# Mutants of a minibinder against a coelacanth U1-type domain-containing protein

The target was the U1-type domain-containing protein from Latimeria chalumnae.

Target sequence: PSKKISSISARGRCAQYPKNIFHESGGFLFCSTCNVPVDYSRKASCDKHLETASHKRKAEALQSEKGREQKVQKTVSELFELTEVFCAANLPLKTLDNVTLKEYLECNLKNVGIIPSLSHLRQFYLPRVFENHVSKMKEKLKI

Starting binder sequence: NDKPVVEMSLDELQRAYPDLFRVLGMSGEAIREFFAAWGKAKSPAERRAAIERLFENLLRYYREYDRRNQ

All structures and binding outcomes described here were computed, and none was measured.

## 1. Y62A

Binder Tyr62, on helix 4, rested against target Leu126 and Phe130. Its replacement with alanine was predicted to diminish binding relative to the starting design. The mutant could not be placed reliably on the target, probably because a methyl group could not cover the nonpolar surface the ring had occupied.

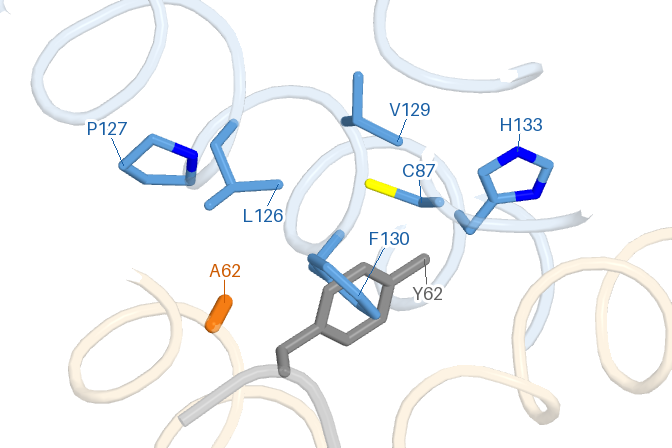
Y62A, with the old side chain in gray, the new one in orange, and target residues including Leu126 and Phe130 in blue. Only one of the repeated predictions is pictured each time, with dashes for its possible hydrogen bonds; the text follows the consensus of the predictions, so the two can differ.

## 2. L24Y+Q70W

Two binder loop residues changed: Leu24, which touched target Met137, and Gln70, which touched target Arg122. Predicted binding stayed about the same, and neither mutation was kept. Tyr24 lay against target Glu84, Ala88 and His133 instead, while Trp70 remained on Arg122, suggesting an even exchange of contacts.

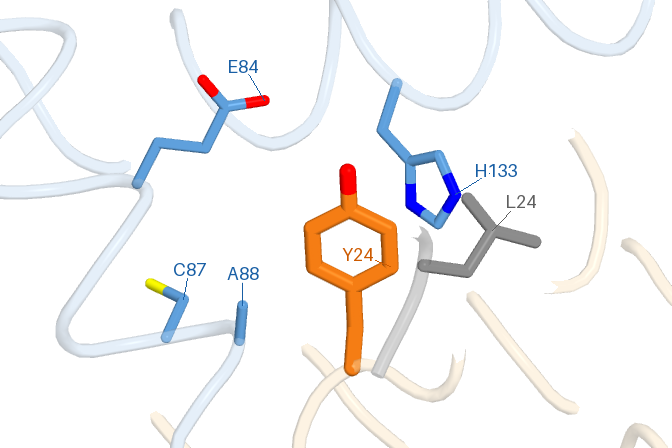
L24Y near target Glu84, Ala88 and His133, with the old binder overlaid on the new pose.

## 3. Y61F+N69A

On binder helix 4, Tyr61 hydrogen-bonded to the backbone of target Cys87, while Asn69 bonded to that of target Leu93 and touched Arg122. The pair was predicted to be tolerated, without gain, and was not retained. Both hydrogen bonds disappeared, but Ala69 still touched Leu93 and Arg122. A new bond from binder Tyr65 to the Leu93 backbone may have compensated.

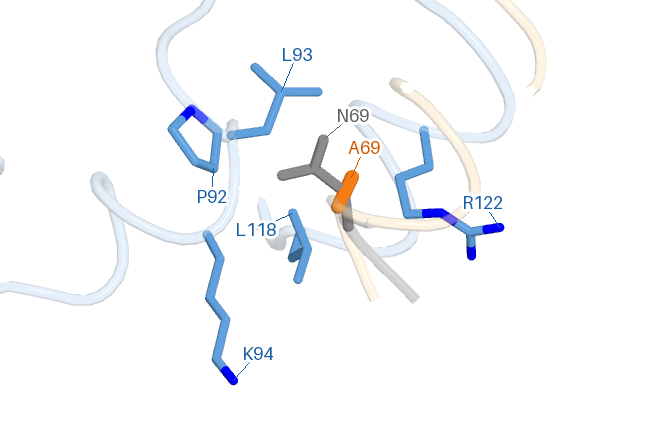
N69A beside target Leu93, Lys94 and Arg122.

## 4. L20E+L58F

Binder Leu20, on helix 2, contacted target Met137 and Leu141; Leu58, on helix 4, contacted target His133 and Met137. The mutant was computed to be neutral, so the starting design stood. Glu20 formed a salt bridge with target Lys140, and Phe58 met target Phe130 and Val134. These gains perhaps only balanced the leucine contacts given up.

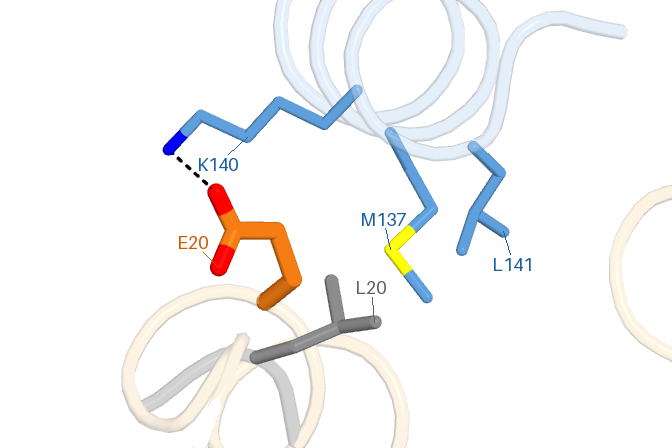
L20E with target Met137, Lys140 and Leu141.

## 5. Y17E+S27Y

In the binder's loops, Tyr17 touched target Lys140 and hydrogen-bonded to its backbone, whereas Ser27 had no consistent partner on the target. Predicted binding was much stronger, and this mutant became the best design so far.

Glu17 stayed against Lys140 without the backbone bond, and Tyr27 reached target His133. The added aromatic contact, a negative charge near the lysine, or both could have helped, but neither mutation was tested alone.

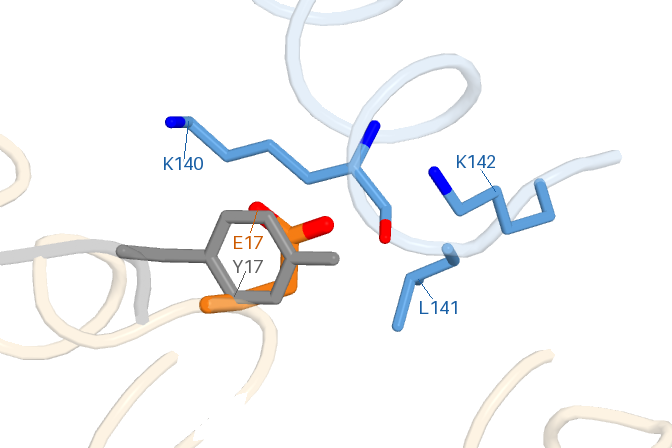
Y17E alongside target Lys140, Leu141 and Lys142.

## 6. Y65Q

Binder Tyr65, on helix 4, nestled among target Cys87, Leu91, Leu93 and Leu126 and hydrogen-bonded to the Leu91 backbone. Glutamine here was predicted to be severely damaging compared with the best design so far. No dependable bound arrangement emerged. Although glutamine can form hydrogen bonds, it presumably lacked the broad ring needed in this largely nonpolar pocket.

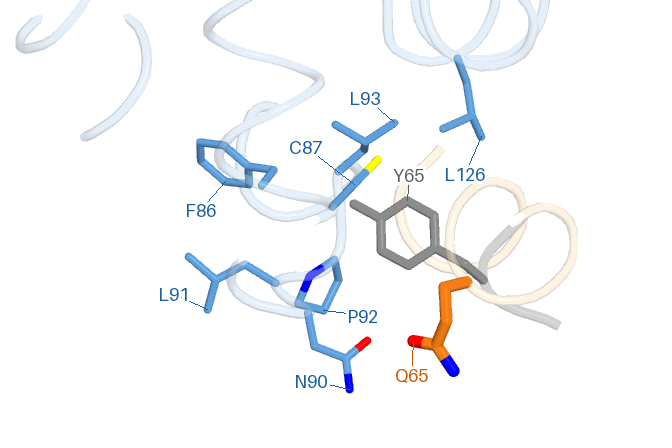
Y65Q overlaid on the earlier design's pose, among target Cys87, Leu91, Leu93 and Leu126.

## 7. Y62A

In the best design so far, binder Tyr62 extended from helix 4 to target Leu126, Pro127 and Phe130. Alanine in this background was computed to be highly unfavorable. The binder's placement was again uncertain, suggesting that Y17E+S27Y could not make up for the missing ring.

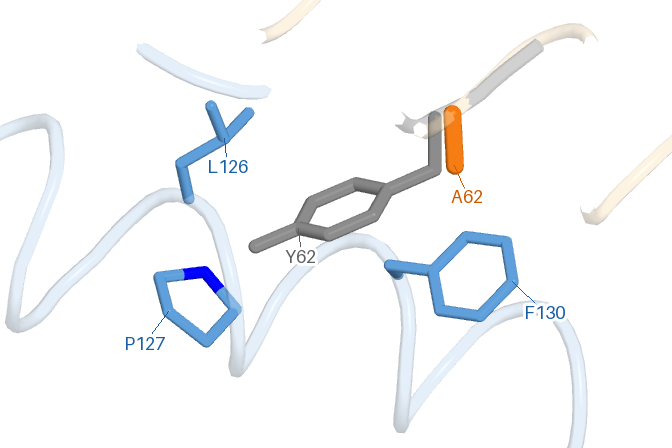
Y62A facing target Leu126, Pro127 and Phe130.

## 8. L59I

Binder Leu59, on helix 4, leaned against target Phe130. With isoleucine there, predicted binding was weaker. Ile59 still touched Phe130, but contacts elsewhere came and went, and binder Asn69 lost a hydrogen bond to the target Lys94 backbone. Branching close to the backbone may have suited the helix less well, though the local contact alone did not explain the result.

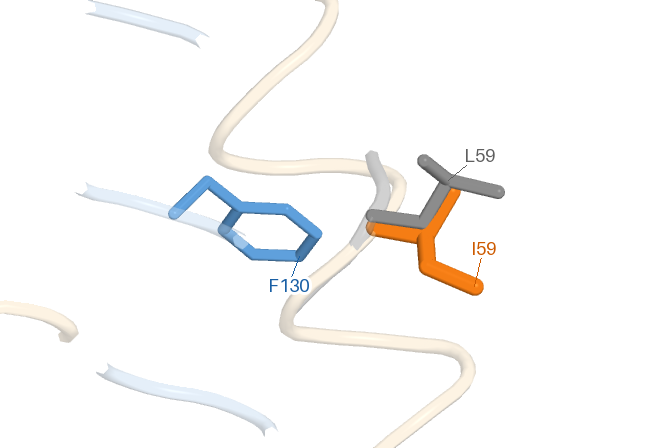
L59I next to target Phe130.

## 9. Y65T

Threonine replaced binder Tyr65, the helix 4 residue that contacted target Cys87, Leu91, Leu93 and Leu126. The mutation was predicted to diminish binding sharply, and it yielded no trustworthy complex. As with glutamine, a smaller polar side chain probably could not both fill the pocket and reach the Leu91 backbone.

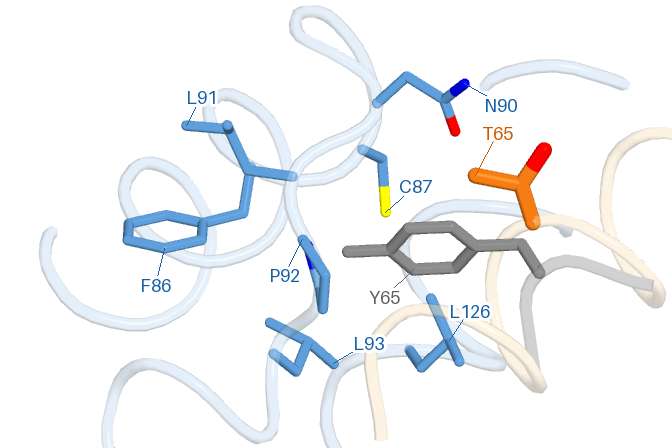
Y65T superimposed on the earlier design's pose, with target Cys87, Leu91, Leu93 and Leu126.

## 10. M26W+Y27N

Binder loop residues Met26 and Tyr27 touched target Cys87 and His133, respectively. The double mutation left predicted binding essentially unchanged and was not carried forward. Asn27 made no lasting target contact, but Trp26 now met His133, and binder Tyr62 hydrogen-bonded to that histidine. One aromatic residue may have stood in for its neighbor.

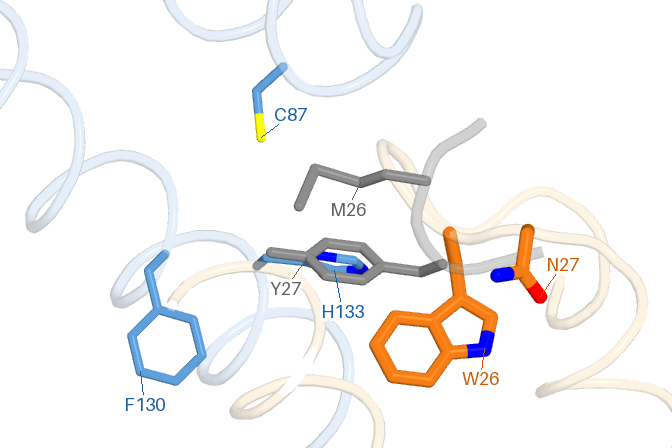
M26W+Y27N near target Cys87, Phe130 and His133.

## 11. D66Q

Binder Asp66, on helix 4, formed a salt bridge with target Arg122 and touched target Leu126. The change to glutamine was computed to be unfavorable. Gln66 had no salt bridge and only grazed Leu126, while binder Asn69 lost contacts with target Lys94 and Arg122. This end of the helix seemed to have loosened from the target.

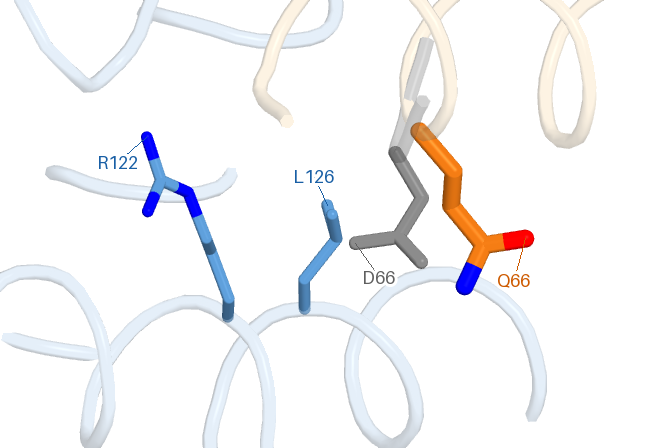
D66Q with target Arg122 and Leu126.

## 12. D66R+R68Q

This helix 4 mutant changed binder Asp66, the partner of target Arg122, and binder Arg68, which hydrogen-bonded to target Asn90. The combination was predicted to be tolerated, leaving the best design so far in place.

Despite the nearby like charge, Arg66 lay against target Arg122 and Leu126 and made a backbone hydrogen bond with Arg122. Gln68 merely brushed target Lys94. Staying in contact with this patch may therefore have mattered more than the salt bridge itself, although the second mutation clouded the comparison.

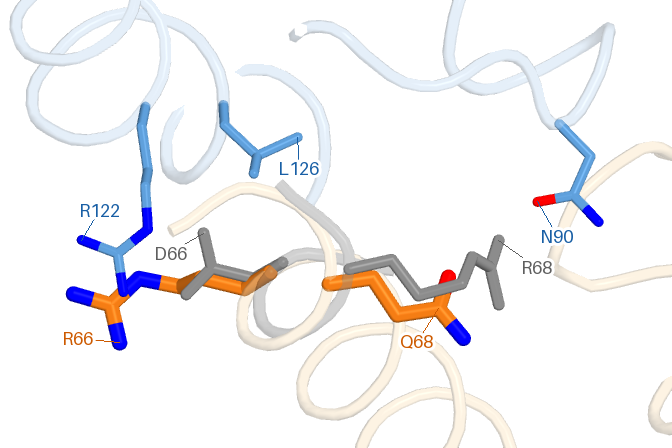
D66R+R68Q beside target Asn90, Arg122 and Leu126.

## 13. F55R+L59R

On helix 4, binder Phe55 contacted target Val134, Met137, Lys138, Leu141 and Ile143, while binder Leu59 contacted target Phe130. Predicted binding was far weaker with arginine at both positions. The complex could not be modelled with confidence. Burying two charges against a mostly hydrophobic surface was the likely cost, but their separate shares were unknown.

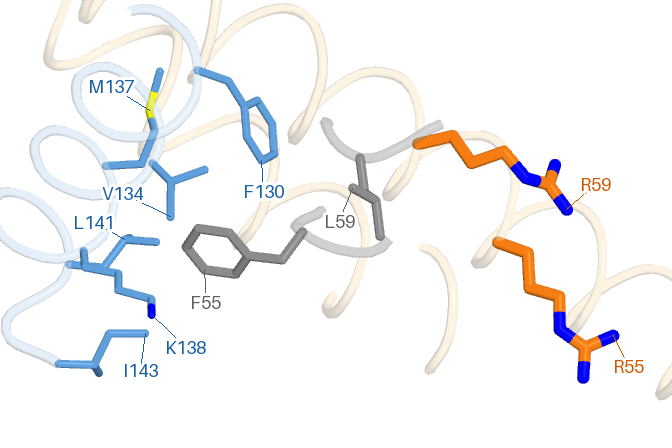
F55R+L59R overlaid on the earlier design's pose, along target Phe130, Val134, Met137 and Leu141.

## 14. L54K+R68Y

Binder Leu54 made only slight contact with target Leu141, and Arg68, further along helix 4, hydrogen-bonded to target Asn90. Together, the mutations were predicted to be very damaging. With no reliable bound structure, contacts could not explain the outcome. Lys54 might have disturbed the binder's own hydrophobic packing, or the bulky Tyr68 might have fitted poorly.

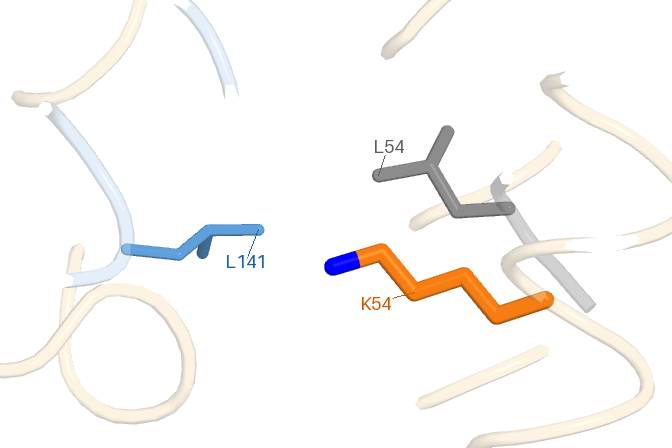
L54K superimposed on the earlier design's pose, near target Leu141.

## 15. I31Y

From helix 3, binder Ile31 only just reached target Met137. Tyrosine was predicted to boost binding, and the mutant became the best design so far. Tyr31 settled against target His133 and Met137 and hydrogen-bonded to the histidine. Its greater length apparently bridged a gap, offering a ring to the methionine and a hydroxyl to the histidine.

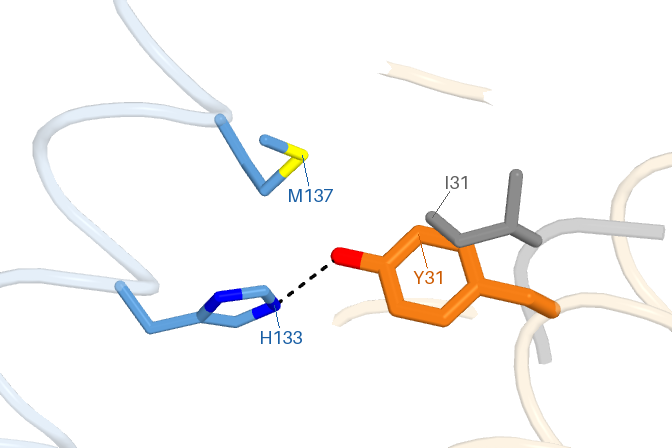
I31Y with target His133 and Met137.

## 16. L59F

Binder Leu59, on helix 4, still touched target Phe130 in the design carrying Tyr31. Phenylalanine was predicted to be advantageous and was kept. Phe59 had the same partner, and a better fit between two aromatic rings was a plausible reason for the gain. Elsewhere, binder Glu17 lost its contact with target Lys140, including a salt bridge present in the preceding design, so that pairing appeared dispensable.

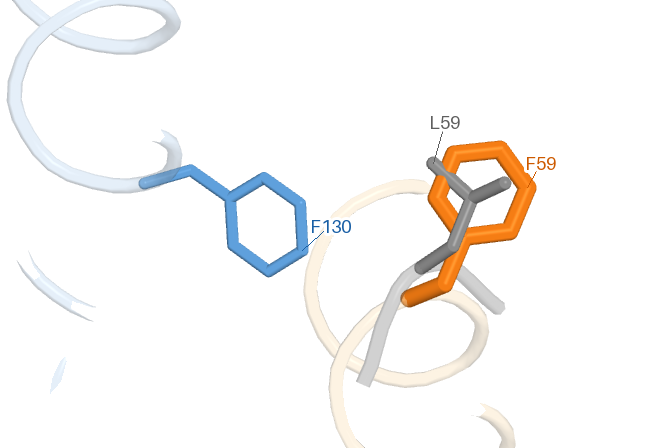
L59F beside target Phe130.

## The final design and what the predictions favor

The best design overall carried Y17E+S27Y+I31Y+L59F. Its complex was modelled with confidence, and its predicted binding was much stronger than that of the starting design.

Final binder sequence: NDKPVVEMSLDELQRAEPDLFRVLGMYGEAYREFFAAWGKAKSPAERRAAIERLFENLFRYYREYDRRNQ

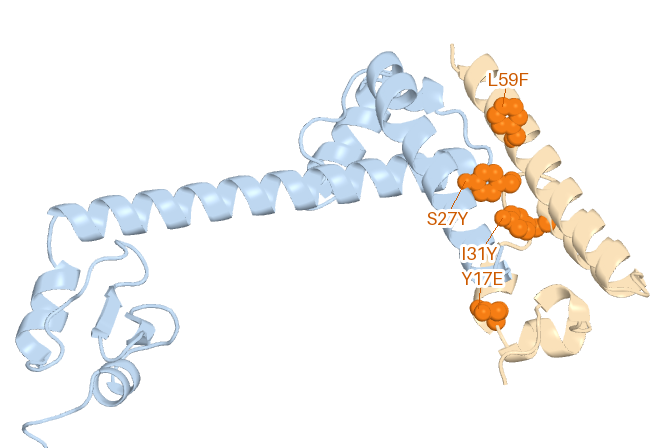
The whole final complex, with the target in pale blue, the binder in pale orange, and side chains that differ from the start as orange spheres.

The predictions favor an aromatic face on binder helix 4. The clearest evidence was for Tyr65, between target Cys87, Leu93 and Leu126, and Tyr62, across target Leu126, Pro127 and Phe130. Phenylalanine was preferred at binder position 59, against Phe130. Binder Phe55 covered target Val134 and Met137, though it was never varied alone.

Beyond that helix, the predictions favor tyrosine at binder position 31 for target His133 and Met137, and possibly an aromatic residue at 26 or 27 that also reaches His133. Binder position 66 appeared to need a side chain that stayed against target Arg122 and Leu126, as aspartate did.

The predictions argue against smaller side chains at binder positions 62 and 65, isoleucine at 59, glutamine at 66, paired arginines at 55 and 59, and the L54K+R68Y combination.